# Substitutions in a nanobody against an HTH marR-type protein

The target is an HTH marR-type domain-containing protein from Actinomycetes: MSTEPDPATSAWMSMRRLVLELHDRRAAVSEETGMSYLRVKALHRLMAGPLPMRELSAALMTDAPYTTVMVDDLEKRGLATRKVNPSDRRSKLVEITPAGRGVARKAEQVQSAPPTAIAALSQKDLATLERTLRRLVDDTAP

The starting nanobody, numbered sequentially along its chain: QVQLVESGGGLVQPGRSLRLSCAASGYAFYLFDMAWYRQAPGKQRELVASISPTYSAYYADSVKGRFTISRDNGKNTVYLQMNSLKPEDTAVYYCNVPWGDYWGQGTQVTVSS

The two are predicted to dock like this:
């Protein structure tokens, strides 16, 4: 019997460990932005355009009451607003503000900074890694 | 240096179609949302459509059902297919990377009889 996972399993476990354990950026993002990571995720989702509250809840995998509290806080901070939904006047669209875009971009800068271990790879290894990961990201698209 | 170059604009009659293209370079296109905005004379720039790296799309209500955003990550290009064009679609259309606040120079679309 083998004591080692196959290469695909090993690669997957290694990626999870790198992102979730060794270089988890959630605390750094919260410190930099002064708010919870879930609020930052809401701003990230709203960068793609306004959403009804229900769709924002679904995108964040959270319930409606909690989403309402979070959006209230984002409005108080000036990072998001509610406006009338032209397609359904009974619901409101949540829209990111220019200030909210600035916070989302700052959070992205913190999240996207490569760990030293990746930056220190040889140019050959880095090019191979980037090319391979790009293919994986493209193949997962719906 | 990030560059976004729009093309495909022009003058067309109402009811016709145009396809806009935006060629992107200088960054990892496949990792970022892309967006189309438009600005009519005397109006504020407005979001028309956006598309995520995993092909989830958003459309403004005024264009939903008529416009389609798409992307080709292999060619670093985002497209806007504009069908059933109306005079109120007349504007300069801009390609945008929301996350880096990068903008193209714009391409004029004029819908007139």

All structures and effects on binding here come from a model's predictions, not from measurements.

## T to I at position 54, Y to W at 55, P to M at 98

What happens when two CDR2 residues and one in CDR3 grow more hydrophobic? The predicted loss is large. Originally, the binder's T54 has no stable partner, Y55 grazes target A141, and the P98 backbone hydrogen-bonds to target R105. The candidate cannot be placed reliably, and no single substitution can be blamed.

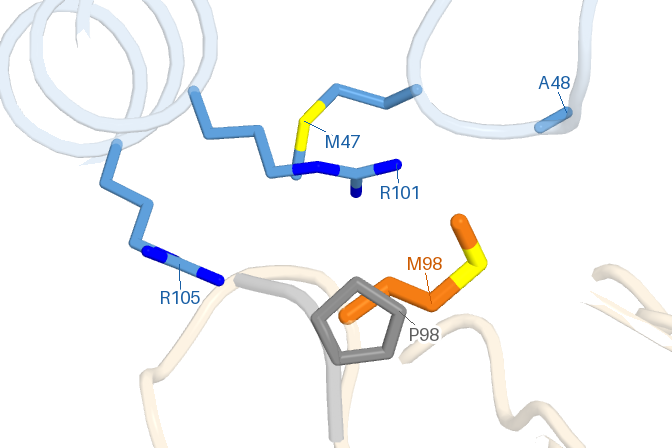
P to M at position 98, with the old side chain gray, the new one orange, and target M47, A48, R101 and R105 blue. The close-ups each come from a single predicted structure, whose polar contacts are dashed; the text counts only contacts that most of the models share.

## P to I at position 98

What about changing only that proline, to isoleucine? The score is essentially unmoved, so the starting design stays. I98 rests against target M47 and A48, but its backbone hydrogen bond and binder D101's salt bridge, both to target R105, disappear. These changes may cancel.

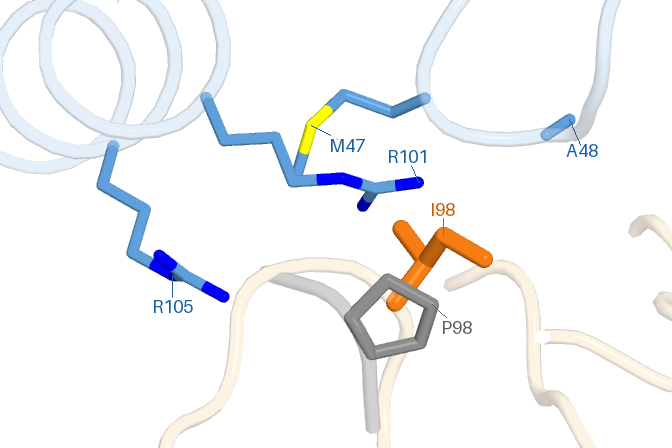
P to I at position 98, beside target M47, A48 and R105.

## S to T at position 50

Does one extra methyl group in CDR2 matter? It is predicted to destabilize the complex greatly. Binder S50 sits against target A48 and hydrogen-bonds to its backbone. With threonine no convincing arrangement emerges, perhaps because branching disturbs that close fit.

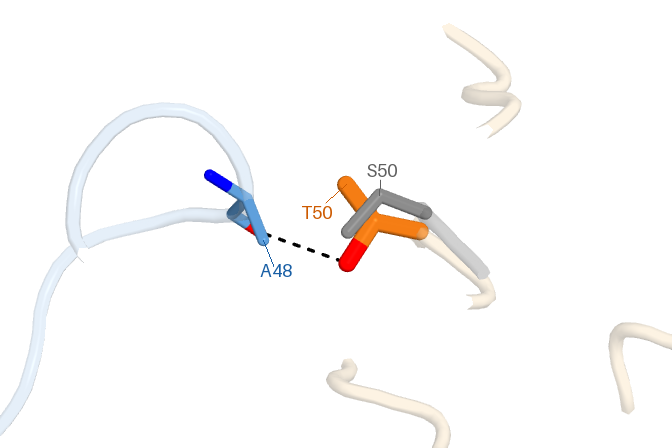
S to T at position 50, beside target A48.

## Y to W at position 55

How does the larger CDR2 ring fare alone? By the model, binding is about as likely as before, and the substitution is not kept. Tyrosine only brushes target A141 and tryptophan finds no lasting partner, so little seems to change.

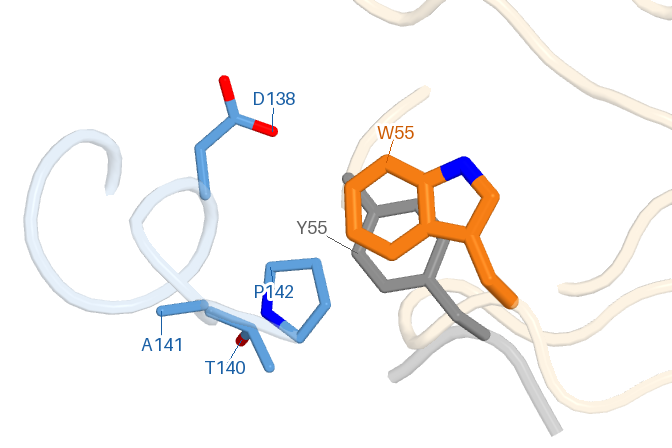
Y to W at position 55, near target T140, A141 and P142.

## Y to H at position 30

Can histidine stand in for a CDR1 tyrosine? This candidate is far inferior by the score. Binder Y30 hydrogen-bonds to target E130 and lies along helical residues R134 and V137. The smaller, more polar ring may not cover that surface, though its placement is uncertain.

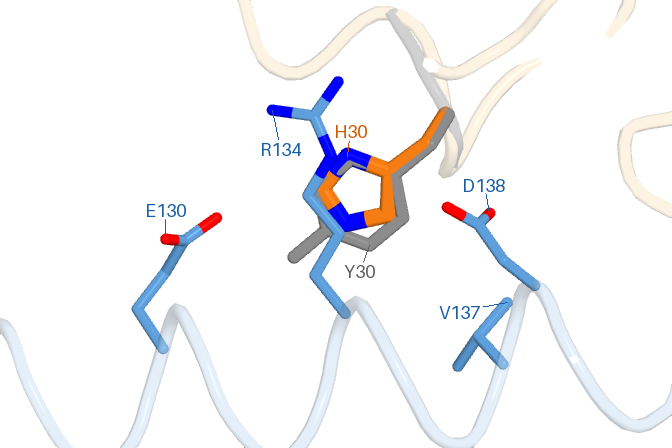
Y to H at position 30, overlaid on the earlier pose, with target E130, R134 and V137.

## S to A at position 50, D to K at 101

Suppose CDR2 gives up a hydroxyl while a CDR3 charge reverses? The result is a predicted loss. Alanine cannot make serine's hydrogen bond to target A48, and lysine puts a positive charge where aspartate paired with target R105. Either could matter, and the model offers no dependable structure.

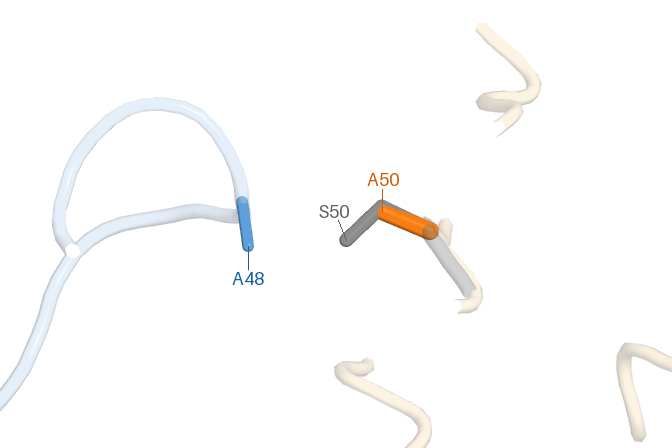
S to A at position 50, overlaid on the earlier pose, with target A48.

## S to A at position 50, T to E at 54, Y to T at 58

And if that alanine comes with two other CDR2 substitutions? The model finds binding much less likely. Besides the S50 hydroxyl, the binder loses the Y58 ring that covers target loop residues G49 and P50, while T54 has no regular contact to lose. The candidate's position is unresolved, as is each substitution's share.

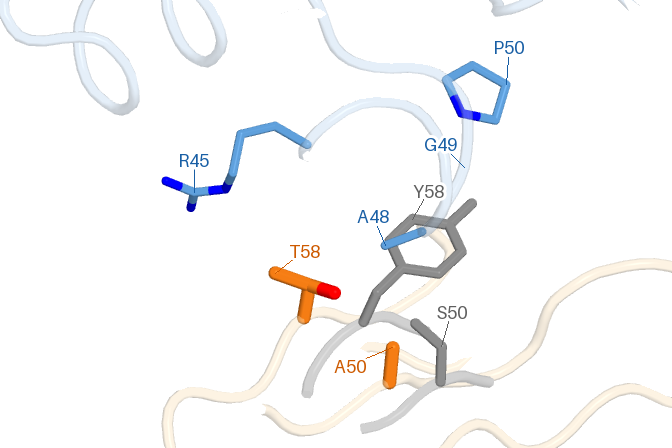
Y to T at position 58 and S to A at 50, near target A48, G49 and P50.

## W to Q at position 99

Would glutamine serve in place of the CDR3 tryptophan? Strong destabilization is predicted. Binder W99 nestles among target H44, M47, A104 and E108, whereas the candidate has no trustworthy fit. A flexible polar side chain probably cannot replace a broad aromatic face.

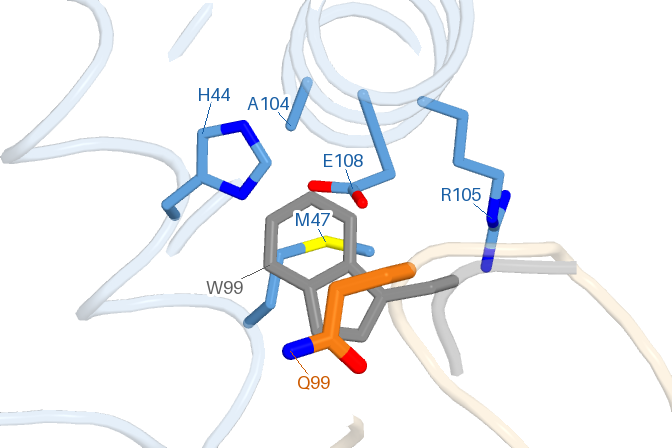
W to Q at position 99, among target H44, M47, A104 and E108.

## Y to D at position 58

What does an acid do at this CDR2 position? It brings a large predicted loss. No reliable complex is modelled, and with only Y58 changed, we can infer that its ring against target G49 and P50 supplies something a short, charged side chain cannot.

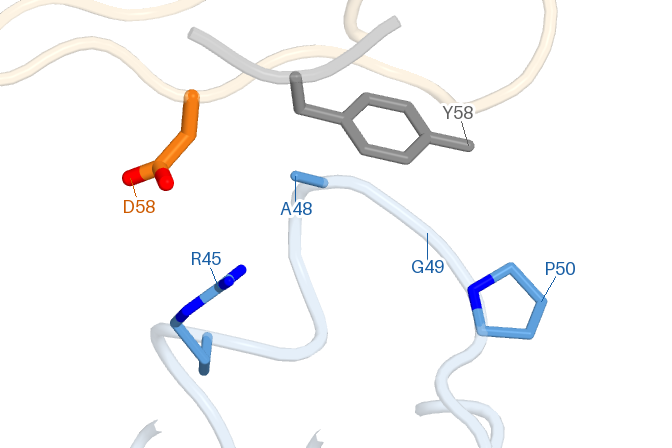
Y to D at position 58, near target G49 and P50.

## D to G at position 33, S to G at 50, D to T at 101

How about one substitution in each CDR? The score rates this far inferior, leaving the starting design as the best so far. Binder D33 merely skims target A48, but the S50 hydrogen bond to A48 and the D101 salt bridge to target R105 need the groups now removed. Their absence may explain why the model cannot settle on a placement.

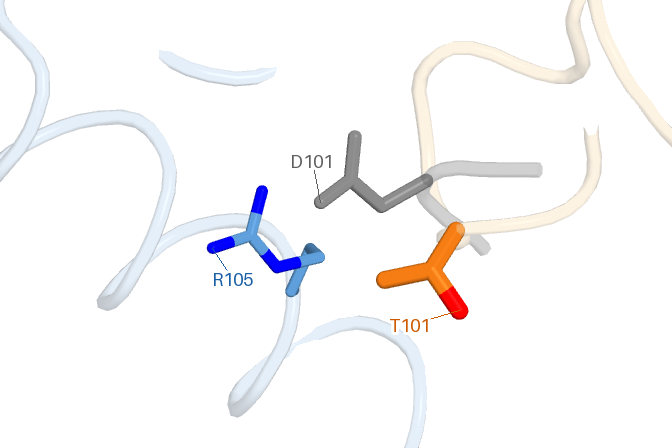
D to T at position 101, beside target R105.

## S to T at position 52, Y to R at 55

What follows from adding a methyl group and a positive charge to CDR2? The pair is predicted to stabilize the complex and is carried forward. Where tyrosine grazed target A141, R55 forms a salt bridge with target D139 and both touches and hydrogen-bonds to T140. Binder position 52, previously without a steady partner, brushes target A48, and framework N73 gains contact with target D138. Arginine's reach and charge plausibly suit this acidic stretch, but neither substitution is tested alone.

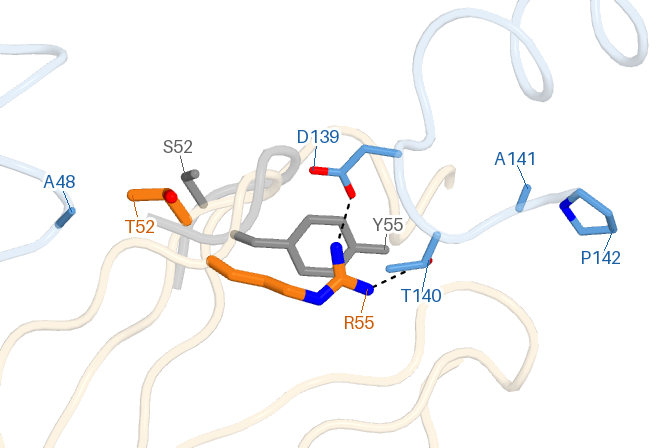
Y to R at position 55 and S to T at 52, with target A48, D139 and T140.

## W to F at position 99

Can a single ring do the tryptophan's job? Yes, there is a predicted gain, making this the best design so far. F99 keeps target H44, M47 and E108 but not A104, and binder D61 stops leaning on target P86. Those lost contacts do not explain the gain. Set beside glutamine, however, the result suggests that aromatic character counts for more than size.

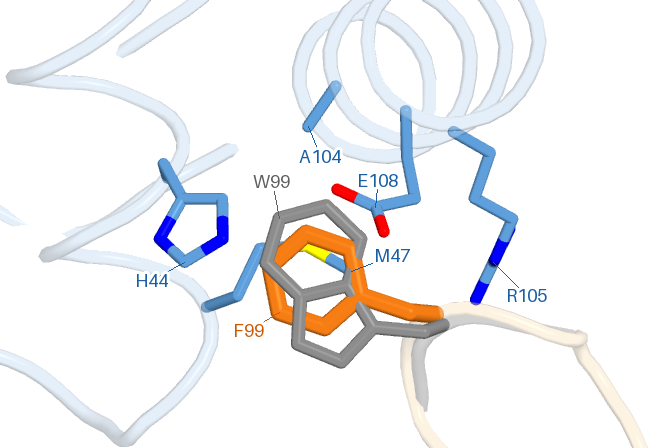
W to F at position 99, among target H44, M47, A104 and E108.

## Y to R at position 58, D to S at 101

What if CDR2 takes another arginine and CDR3 sheds its acid? Binding becomes far less likely, by the model. R58 meets target L51 instead of G49 and P50, and S101 offers target R105 a hydrogen bond instead of a salt bridge. Binder S50 and P98 also lose their hydrogen bonds, and new packing by binder L47, D61 and P98 apparently fails to compensate.

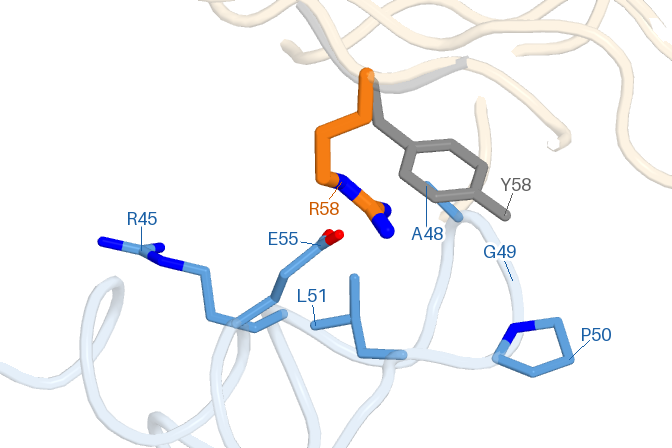
Y to R at position 58, with the old binder overlaid on the new pose, near target G49, P50 and L51.

## P to Y at position 98

Is there room for another aromatic residue beside binder F99? The candidate is greatly inferior by the score. Proline's backbone hydrogen-bonds to target R105, while tyrosine yields no credible docking. Since isoleucine was tolerated earlier, the ring's bulk is a likelier cause than losing proline.

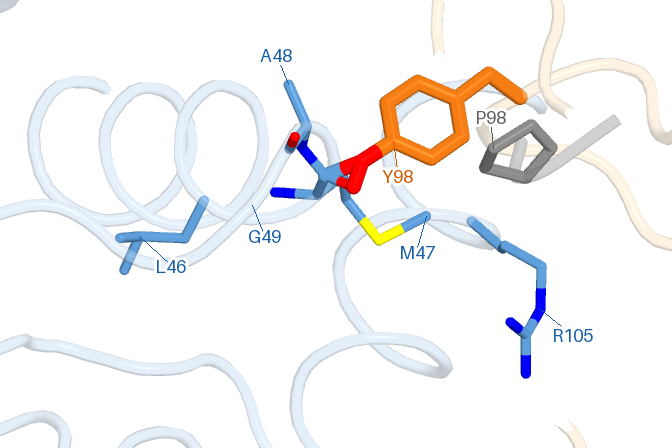
P to Y at position 98, near target M47, A48 and R105.

## D to Y at position 33, T to D at 54, P to I at 98

How does isoleucine behave alongside substitutions in CDR1 and CDR2? Together they are superior by the score, and all three are kept. Position 33 goes from no consistent contact to resting on target H44, while position 54 still has none. I98 reaches target M47, this time retaining the backbone hydrogen bond to R105.

Elsewhere, binder Y27 gains contact with target E130 and a backbone hydrogen bond to R134, as binder N73 loses its own to R134. Binder S50 also settles against target A48. The added packing may help, but the credit belongs to the combination.

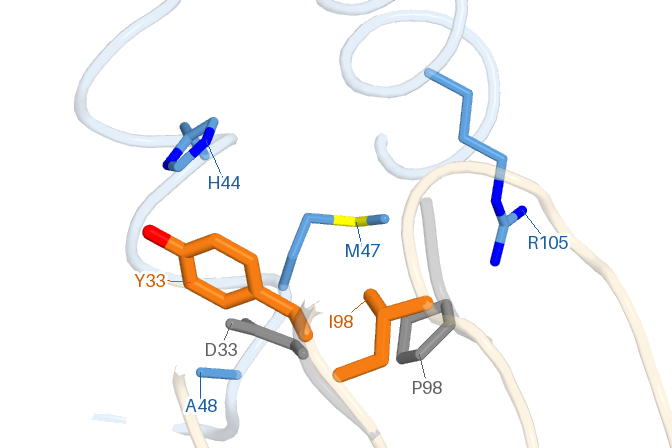
P to I at position 98 and D to Y at 33, with target H44, M47 and R105.

## Y to F at position 30, R to L at 55, D to R at 101

What comes of two less polar side chains and a charge reversal? They are predicted to destabilize the complex severely and are dropped. F30 keeps target R134 and V137 but loses D138. L55 gives up the hydrogen bond to target T140 and only skims P142. The binder's new R101 faces target R105, turning a salt bridge into likely repulsion. Binder Y27 and D61 lose contacts too, although Y33, I98 and F99 gain some. The causes cannot be separated.

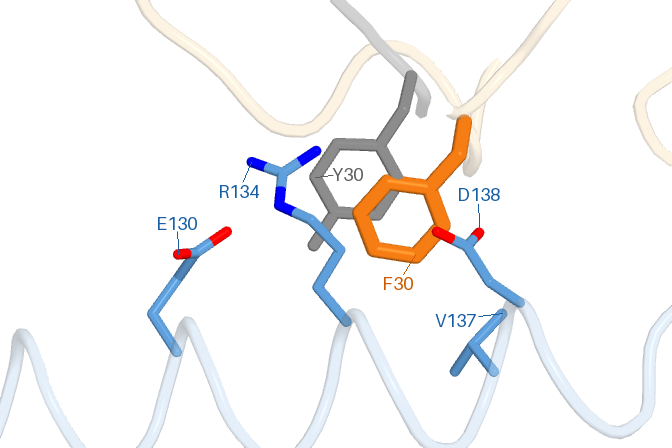
Y to F at position 30, beside target R134, V137 and D138.

## What does this target want from a binder?

The best design overall, far superior to the start by the score, carries Y33, T52, D54, R55, I98 and F99: QVQLVESGGGLVQPGRSLRLSCAASGYAFYLFYMAWYRQAPGKQRELVASITPDRSAYYADSVKGRFTISRDNGKNTVYLQMNSLKPEDTAVYYCNVIFGDYWGQGTQVTVSS

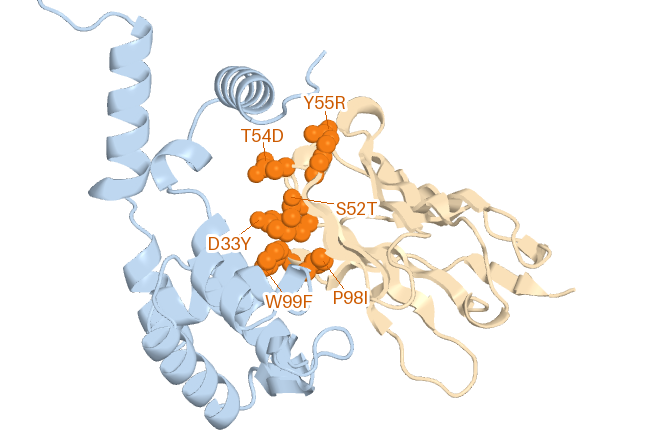
The final complex, with the target pale blue, the binder pale orange and the substituted side chains as orange spheres.

In this confidently modelled interface, the predictions favor aromatic binder residues against the target's helices: F99 on H44, M47 and E108, and Y30 along R134, V137 and D138. They also favor Y58 over target G49 and P50, the small hydroxyl of S50 at target A48, and an acid at binder position 101 opposite target R105.

Binder R55 reaching target T140, Y33 on H44 and I98 on M47 belong to favored combinations, though none is shown to give a gain alone.

The predictions argue against short or polar replacements for the rings at binder positions 30, 58 and 99, branching at 50 and a bulky ring at 98. Every candidate that removes the acid at 101 also fares worse, although always with other substitutions present.